# Antibody substitutions against the glycine cleavage system H protein

The target is the lipoyl-binding domain of glycine cleavage system H protein from *Thermoanaerobacter* sp.

Target sequence: KAYIGITDYAQHSLGNIVYIELPEVGAELSAGDVLGVVESVKAASDVYTPVDGKVLEVNNAIVDDPSLVNNDPYGSWMALVE

Starting antibody Fv, numbered sequentially along each chain: VH: QVQLQESGPGLVKPSETLSLTCTVSGFSITRYALHWVRQAPGKGLEWLGVIVNNGFTSYNTPFTSRLTISVDTSKNQFSLKLSSVTAADTAVYYCARNDQFAILHWGQGTLVTVSS VL: EIVLTQSPDFQSVTPKEKVTITCRASQSIGSSLHWYQQKPDQSPKLLIKHASKLESGIPSRFSGSGSGTDFTLTINSLEAEDAATYYCQQRMTFRRTFGQGTKLEIK

The predicted pose of the binder on its target:
Amino acid sequence: KAYIGITDYAQHSLGNIVYIELPEVGAELSAGDVLGVVESVKAASDVYTPVDGKVLEVNNAIVDDPSLVNNDPYGSWMALVE
Amino acid sequence: QVQLQESGPGLVKPSETLSLTCTVSGFSITRYALHWVRQAPGKGLEWLGVIVNNGFTSYNTPFTSRLTISVDTSKNQFSLKLSSVTAADTAVYYCARNDQFAILHWGQGTLVTVSS
Amino acid sequence: EIVLTQSPDFQSVTPKEKVTITCRASQSIGSSLHWYQQKPDQSPKLLIKHASKLESGIPSRFSGSGSGTDFTLTINSLEAEDAATYYCQQRMTFRRTFGQGTKLEIK
């Protein structure tokens, strides 16, 4: 099991985040697949999974309030993958 | 299960405001990117704009001065207002929702005719 | 603005043929390109995400390829129900754009 979140580089590049889209629970992912989309007022950025696996859980708190990723990038996980 | 349905007047007079509502079911409107797309008769798809959960909007460039997209979470609806319409705004209007990073769920579309 | 130009605008095709439709972006969009099918009097239907990922429920005769500026939708053995208009759409920017469409007719 692995929690996957946004990298420091991606967070620094994005500015204020306004929209996050996460995968469906149960989705089967291969390494390099799009795990989620993070959009700021300036640009959209795809977040890729580093591992193969099934999505077990997604963090709906950051979907409801995307600014949590800017404020606490290390505490703002996106998906739990098995 | 996920459904979107457009509603509003089918006929609008020139210079007036075109107003449409999309009623959704099977999901919470606050967690998704919500789109309006139109298609003039015999023409291609034209993306109009998007609204996201915190009220942020982005509109296609030709429409930035005339288009407003808004959401009413209490009614599970989002809407489109297009001001100062002309015959060129005659089209089928679709509401749609993202799923898994693409626009996946579309309403059935509603034809709006702009005519005197 | 990112302009997507499809080719051809129209193609008359025979069942069982391999059909190729192209989409060219005015600037690099990575793999942020999706393909839609629209049959007469119907809403658009998603076929391919991220240039090459087949959407669930879409027949395997459909495939997509490409990255950067040049993208291709392929129908490997055309069926009569594939008569439709096909659109590419980019999501590299917050403002989305569609290609002008490619109409396929059976004949």

Every structure and every effect on binding described here is computed by a predictive model, not measured.

## Heavy-chain R31N and light-chain F94H

If this candidate were built, would it bind the target better than the starting design?

Prediction: Probably not; it would fall short.

In the starting design, heavy-chain Arg31 forms a salt bridge with target Asp64 and rests against Asn60 and Val63, while light-chain Phe94 lies against target Glu39. The candidate cannot be placed reliably on the target, and either substitution could be responsible. The starting design remains the template, the best design so far.

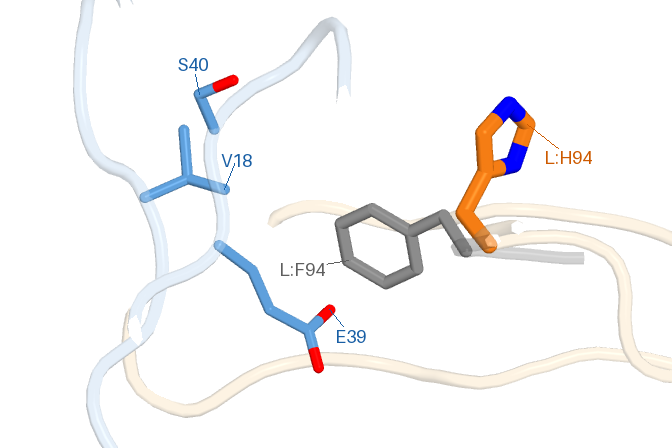
Light-chain F94H laid onto the template's pose, with the old side chain gray, the new one orange, and target Val18, Glu39 and Ser40 blue. These views use one predicted model apiece and draw its polar contacts as dashes; only those that persist from model to model count as bonds in the text.

## Heavy-chain A33G and light-chain M92F

Is this pair likely to make the antibody stickier toward the target?

Prediction: No, likely less sticky.

Heavy-chain Ala33 nestles against target Tyr19 and makes a backbone hydrogen bond to it. Light-chain Met92 only grazes target Ala44. Glycine may loosen the fit, or phenylalanine may crowd it, but no dependable structure emerges to show which. Neither is kept.

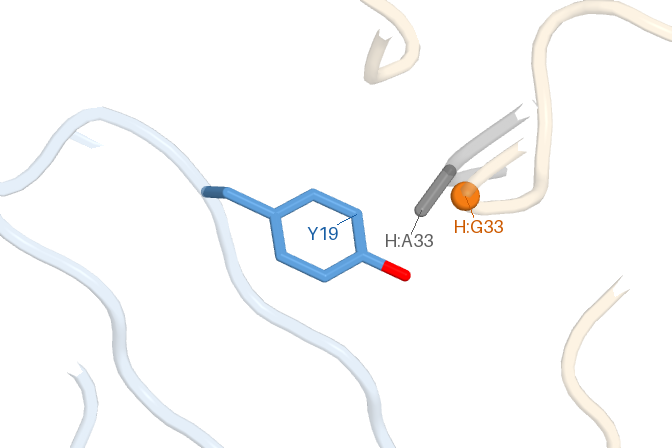
Heavy-chain A33G beside target Tyr19.

## Heavy-chain N54E

Would N54E hurt the antibody's grip on the target?

Prediction: No, binding should hold steady.

Heavy-chain Asn54 hydrogen-bonds to the backbone of target Val18, whereas glutamate finds no lasting partner. Heavy-chain Phe56 also loses touch with target Val41. Both contacts appear dispensable, but with no gain the template stays unchanged.

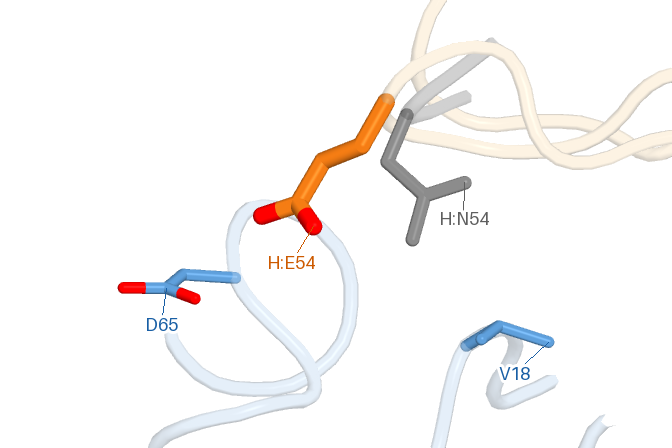
Heavy-chain N54E with target Val18 and Asp65.

## Heavy-chain D99S

Which label fits D99S: beneficial, detrimental or neutral?

Prediction: Beneficial.

Heavy-chain Asp99, in CDR-H3, holds a negative charge near target Glu21 and Glu24. Uncharged serine only brushes them, so the gain probably comes from relieving repulsion. Elsewhere, light-chain Met92 gains a backbone-to-backbone hydrogen bond with target Ala44. This candidate becomes the template.

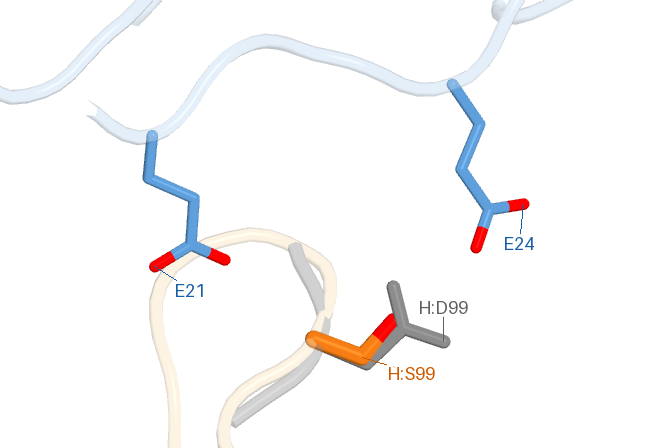
Heavy-chain D99S with target Glu21 and Glu24.

## Heavy-chain V52D

Does V52D compromise recognition of the target?

Prediction: Yes, recognition is severely compromised.

Heavy-chain Val52, in CDR-H2, presses against target Tyr19. The candidate has no trustworthy pose, but aspartate plausibly suits this spot poorly: its charge would have to shed water to sit against an aromatic ring. The template keeps valine.

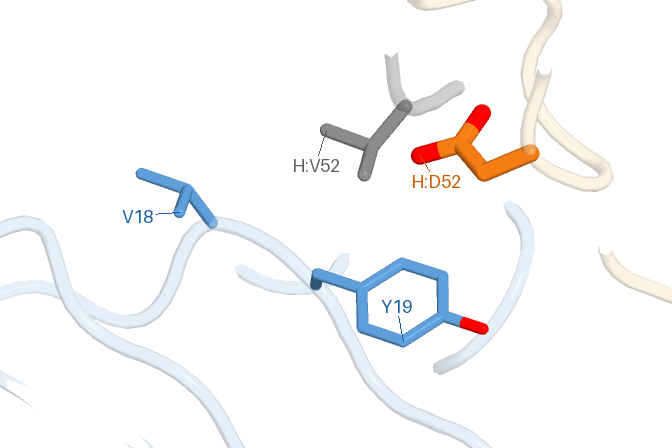
Heavy-chain V52D with target Val18 and Tyr19.

## Heavy-chain N53I and S99K

Would a candidate built with both substitutions outbind the template?

Prediction: Probably not; they would be about even.

At heavy-chain position 53, isoleucine trades asparagine's hydrogen bond to the target Val63 backbone for packing against target Asp64 and Pro66. Heavy-chain Lys99 forms a salt bridge with target Glu24, which serine hardly reaches. Gains and losses may cancel, or each may be small. Neither substitution is carried forward.

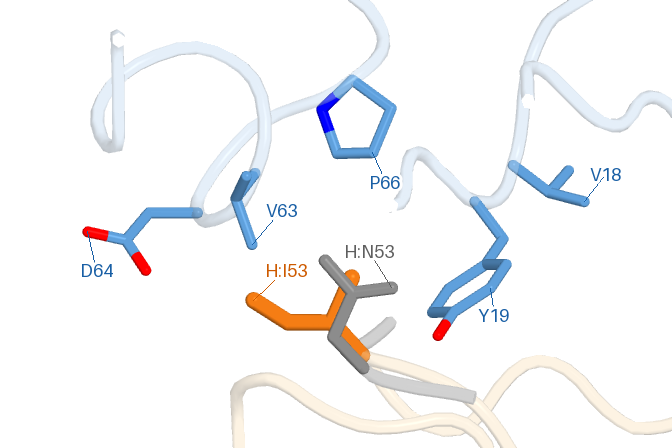
Heavy-chain N53I with target Tyr19, Val63, Asp64 and Pro66.

## Heavy-chain F101Y and light-chain K53R

Are these substitutions likely to give a stickier antibody?

Prediction: No, likely a less sticky one.

Heavy-chain Phe101 lies in a largely nonpolar target patch spanning Glu21 to Pro23 and Val34 to Val37. Light-chain Lys53 forms a salt bridge with target Asp33. Tyrosine's hydroxyl may be unwelcome in that patch, but the candidate's placement is uncertain and the arginine could also be at fault. The template stands.

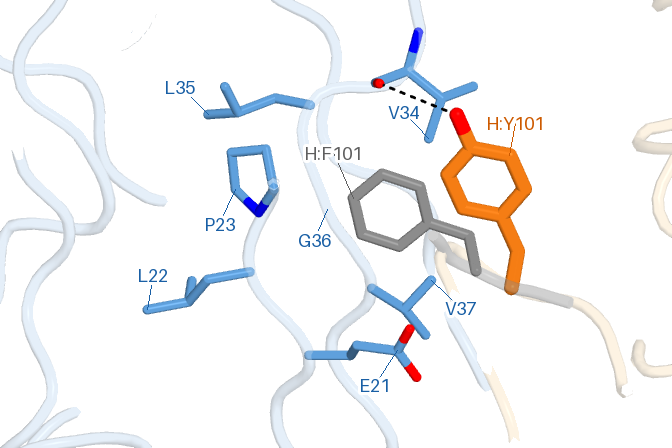
Heavy-chain F101Y with target Glu21 to Pro23 and Val34 to Val37.

## Heavy-chain R31K and light-chain F94M

Would this pair loosen the antibody's hold?

Prediction: No, binding should stay about the same.

Heavy-chain Lys31 preserves the salt bridge with target Asp64, though not arginine's packing against Asn60 and Val63. Light-chain Met94 still touches target Val18, as phenylalanine does in this template, and exchanges target Glu39 for Ser40. Retaining positive charge and nonpolar bulk may explain why this pair is tolerated when R31N with F94H is not. The template is unchanged.

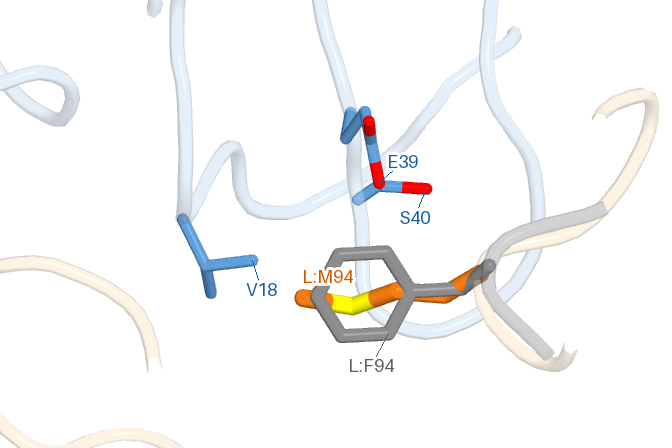
Light-chain F94M with target Val18, Glu39 and Ser40.

## Heavy-chain R31K and N98H

Is this combination beneficial, detrimental or neutral?

Prediction: Strongly detrimental.

In the template, heavy-chain Arg31 pairs with target Asp64, and heavy-chain Asn98 hydrogen-bonds to target Glu21. The candidate yields no reliable complex. Because R31K is tolerated alongside light-chain F94M, suspicion falls on the bulkier histidine, although it is not tested alone. Both substitutions are dropped.

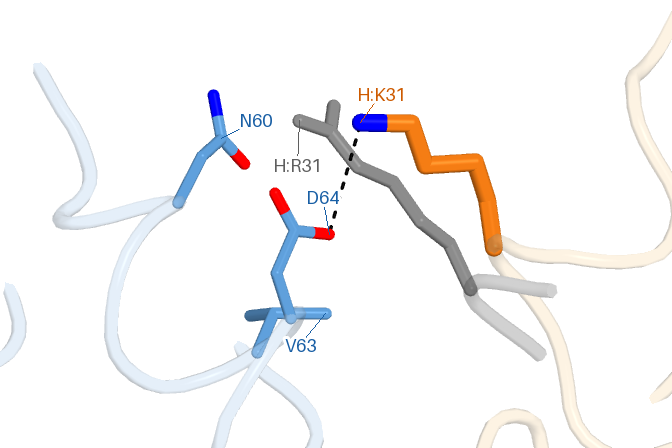
Heavy-chain R31K with target Asn60, Val63 and Asp64.

## Heavy-chain F101M

Does F101M impair recognition of the target?

Prediction: Yes, recognition suffers.

Heavy-chain Phe101 covers the target patch around Leu22 and Val37 and makes a backbone hydrogen bond to target Glu21. Methionine is also nonpolar, yet leaves the pose unresolved. This suggests that the flat, rigid ring matters as well as its greasiness. Phenylalanine stays.

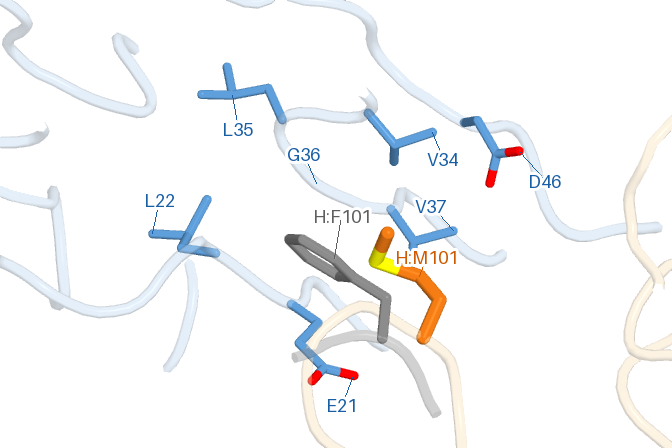
Heavy-chain F101M with target Glu21, Leu22, Val34 to Val37, and Asp46.

## Light-chain S32R

If the S32R candidate were built, would it beat the template at binding?

Prediction: Most likely yes, and by a wide margin.

Light-chain Ser32, in CDR-L1, scarcely reaches target Asp46. Arginine is long enough to form a salt bridge with it, and this charge pairing probably drives the gain, even though light-chain Arg91 loses its packing against target Val37. This candidate becomes the template, carrying heavy-chain D99S with it.

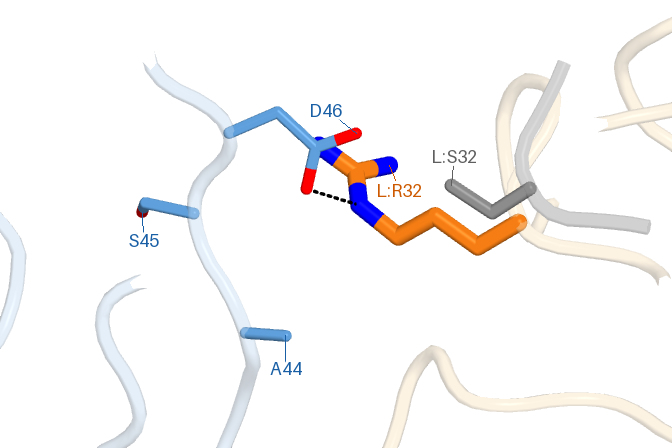
Light-chain S32R with target Ala44, Ser45 and Asp46.

## Light-chain F94R

Is F94R likely to make the antibody stickier?

Prediction: No, likely far less sticky.

Light-chain Phe94, in CDR-L3, now lies against target Val18, Tyr19 and Glu39. Arginine adds a salt bridge with Glu39 but abandons Val18 and Tyr19, and the backbone bond between light-chain Met92 and target Ala44 disappears. A new charge pair apparently cannot replace nonpolar packing here, consistent with the earlier tolerance of methionine. The template keeps phenylalanine.

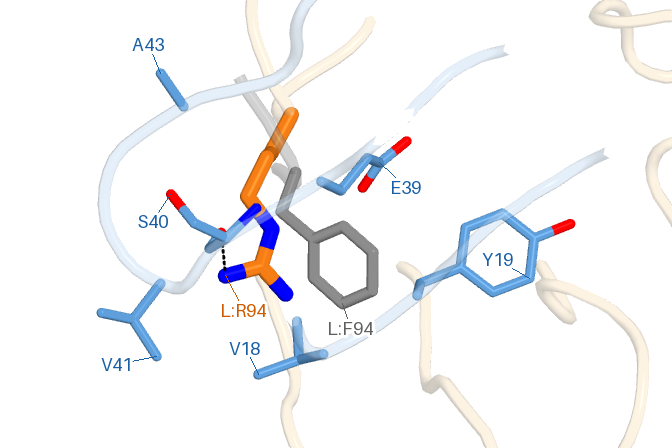
Light-chain F94R with target Val18, Tyr19, Glu39 to Val41, and Ala43.

## Heavy-chain N98V

Would N98V hurt the antibody's grip?

Prediction: Yes, it would weaken binding.

Valine still touches target Glu21 but cannot supply the side-chain hydrogen bond of heavy-chain Asn98. Together with the candidate containing N98H, this suggests a need for a compact hydrogen-bond donor. Asparagine is retained.

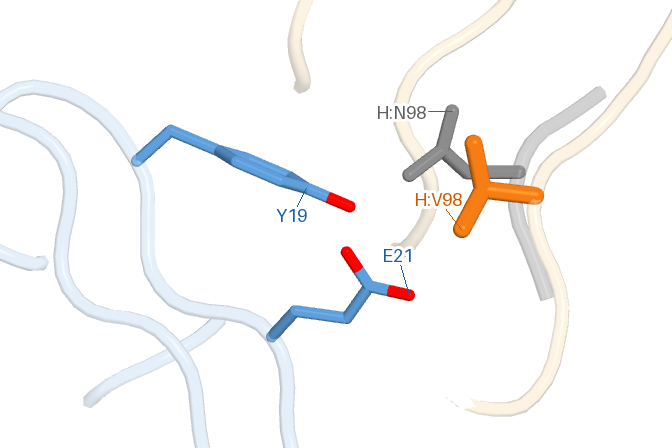
Heavy-chain N98V with target Tyr19 and Glu21.

## Heavy-chain R97N

Which describes R97N: beneficial, detrimental or neutral?

Prediction: Neutral.

Heavy-chain Arg97 only skims target Glu24, and asparagine makes no consistent target contact. A hydrogen bond that heavy-chain Ser99 makes to Glu24 in this template also vanishes, suggesting that this target loop residue contributes little. The template is unchanged.

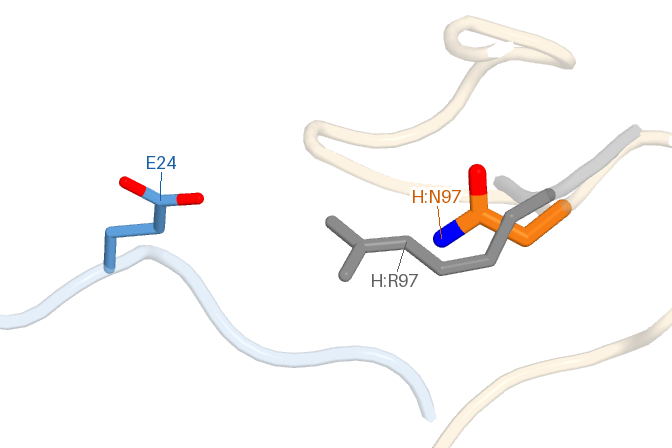
Heavy-chain R97N with target Glu24.

## Light-chain R32Y

Does R32Y compromise recognition of the target?

Prediction: Yes, recognition falls sharply.

Light-chain Tyr32 leans on target Asp46 and hydrogen-bonds to its backbone, but arginine's salt bridge is gone. The bond from heavy-chain Ser99 to target Glu24 is lost too, although the previous candidate tolerates that. With both serine and tyrosine trailing arginine, positive charge seems to be what matters. Arginine stays.

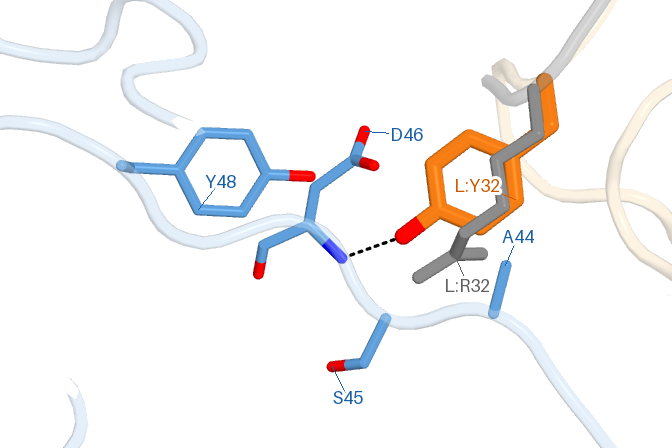
Light-chain R32Y with target Ala44, Ser45, Asp46 and Tyr48.

## Heavy-chain N53P and R97S

If built, would this candidate bind better than the template?

Prediction: Most likely, yes.

Heavy-chain Pro53 gives up asparagine's hydrogen bond to the target Val63 backbone and settles against target Tyr19. Heavy-chain Ser97 loses arginine's faint contact with target Glu24, while heavy-chain Tyr32 gains packing against target Glu21. Proline may stiffen CDR-H2, and serine may let its neighbors shift, but neither is tested alone, so the credit belongs to the pair. Both are kept.

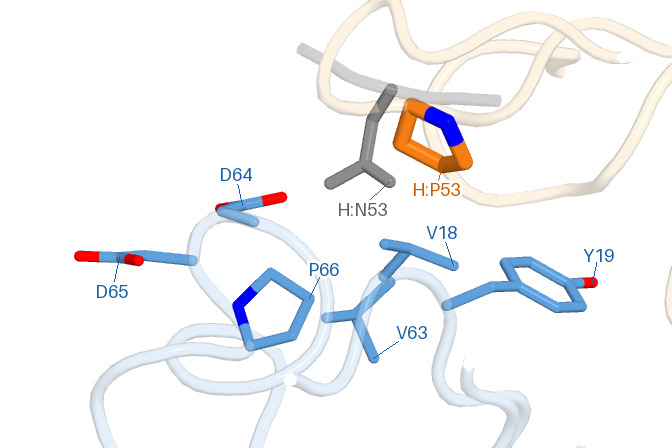
Heavy-chain N53P with target Val18, Tyr19 and Val63 to Pro66.

## Heavy-chain N53P, R97S and D99S with light-chain S32R

This combination is the best overall. Its interface is modelled with confidence, and it is predicted to bind far better than the starting design.

Final sequence: VH: QVQLQESGPGLVKPSETLSLTCTVSGFSITRYALHWVRQAPGKGLEWLGVIVPNGFTSYNTPFTSRLTISVDTSKNQFSLKLSSVTAADTAVYYCASNSQFAILHWGQGTLVTVSS VL: EIVLTQSPDFQSVTPKEKVTITCRASQSIGSRLHWYQQKPDQSPKLLIKHASKLESGIPSRFSGSGSGTDFTLTINSLEAEDAATYYCQQRMTFRRTFGQGTKLEIK

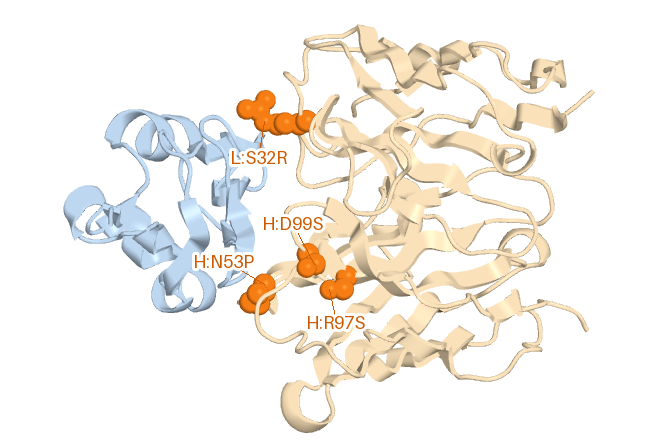
The whole final complex, with the target pale blue, the antibody pale orange, and side chains that differ from the start as orange spheres.

## What the predictions favor against this target

The predictions favor well-fitted nonpolar side chains against the target's strands. Heavy-chain Phe101 covers the patch around target Leu22 and Val34 to Val37, where methionine falls short. Compact heavy-chain Ala33, Val52 and Pro53 surround target Tyr19, and light-chain position 94 suits phenylalanine, or perhaps methionine, beside target Val18.

They also favor matching the target's acidic residues. The clearest case is light-chain Arg32 at target Asp46, which light-chain Arg91 also engages. Other modelled salt bridges join light-chain Arg96 to target Glu39, light-chain Lys53 to target Asp33, and heavy-chain Arg31 to target Asp64, though none is tested alone. Near target Glu21, the preference is for hydrogen-bonding asparagine at heavy-chain position 98 and no negative charge at position 99.

The changes to avoid are aspartate at heavy-chain position 52, arginine at light-chain position 94, and loss of heavy-chain Asn98, heavy-chain Phe101 or light-chain Arg32. An added salt bridge does not always improve predicted binding: it helps most where it reaches an acidic partner without replacing an important nonpolar side chain.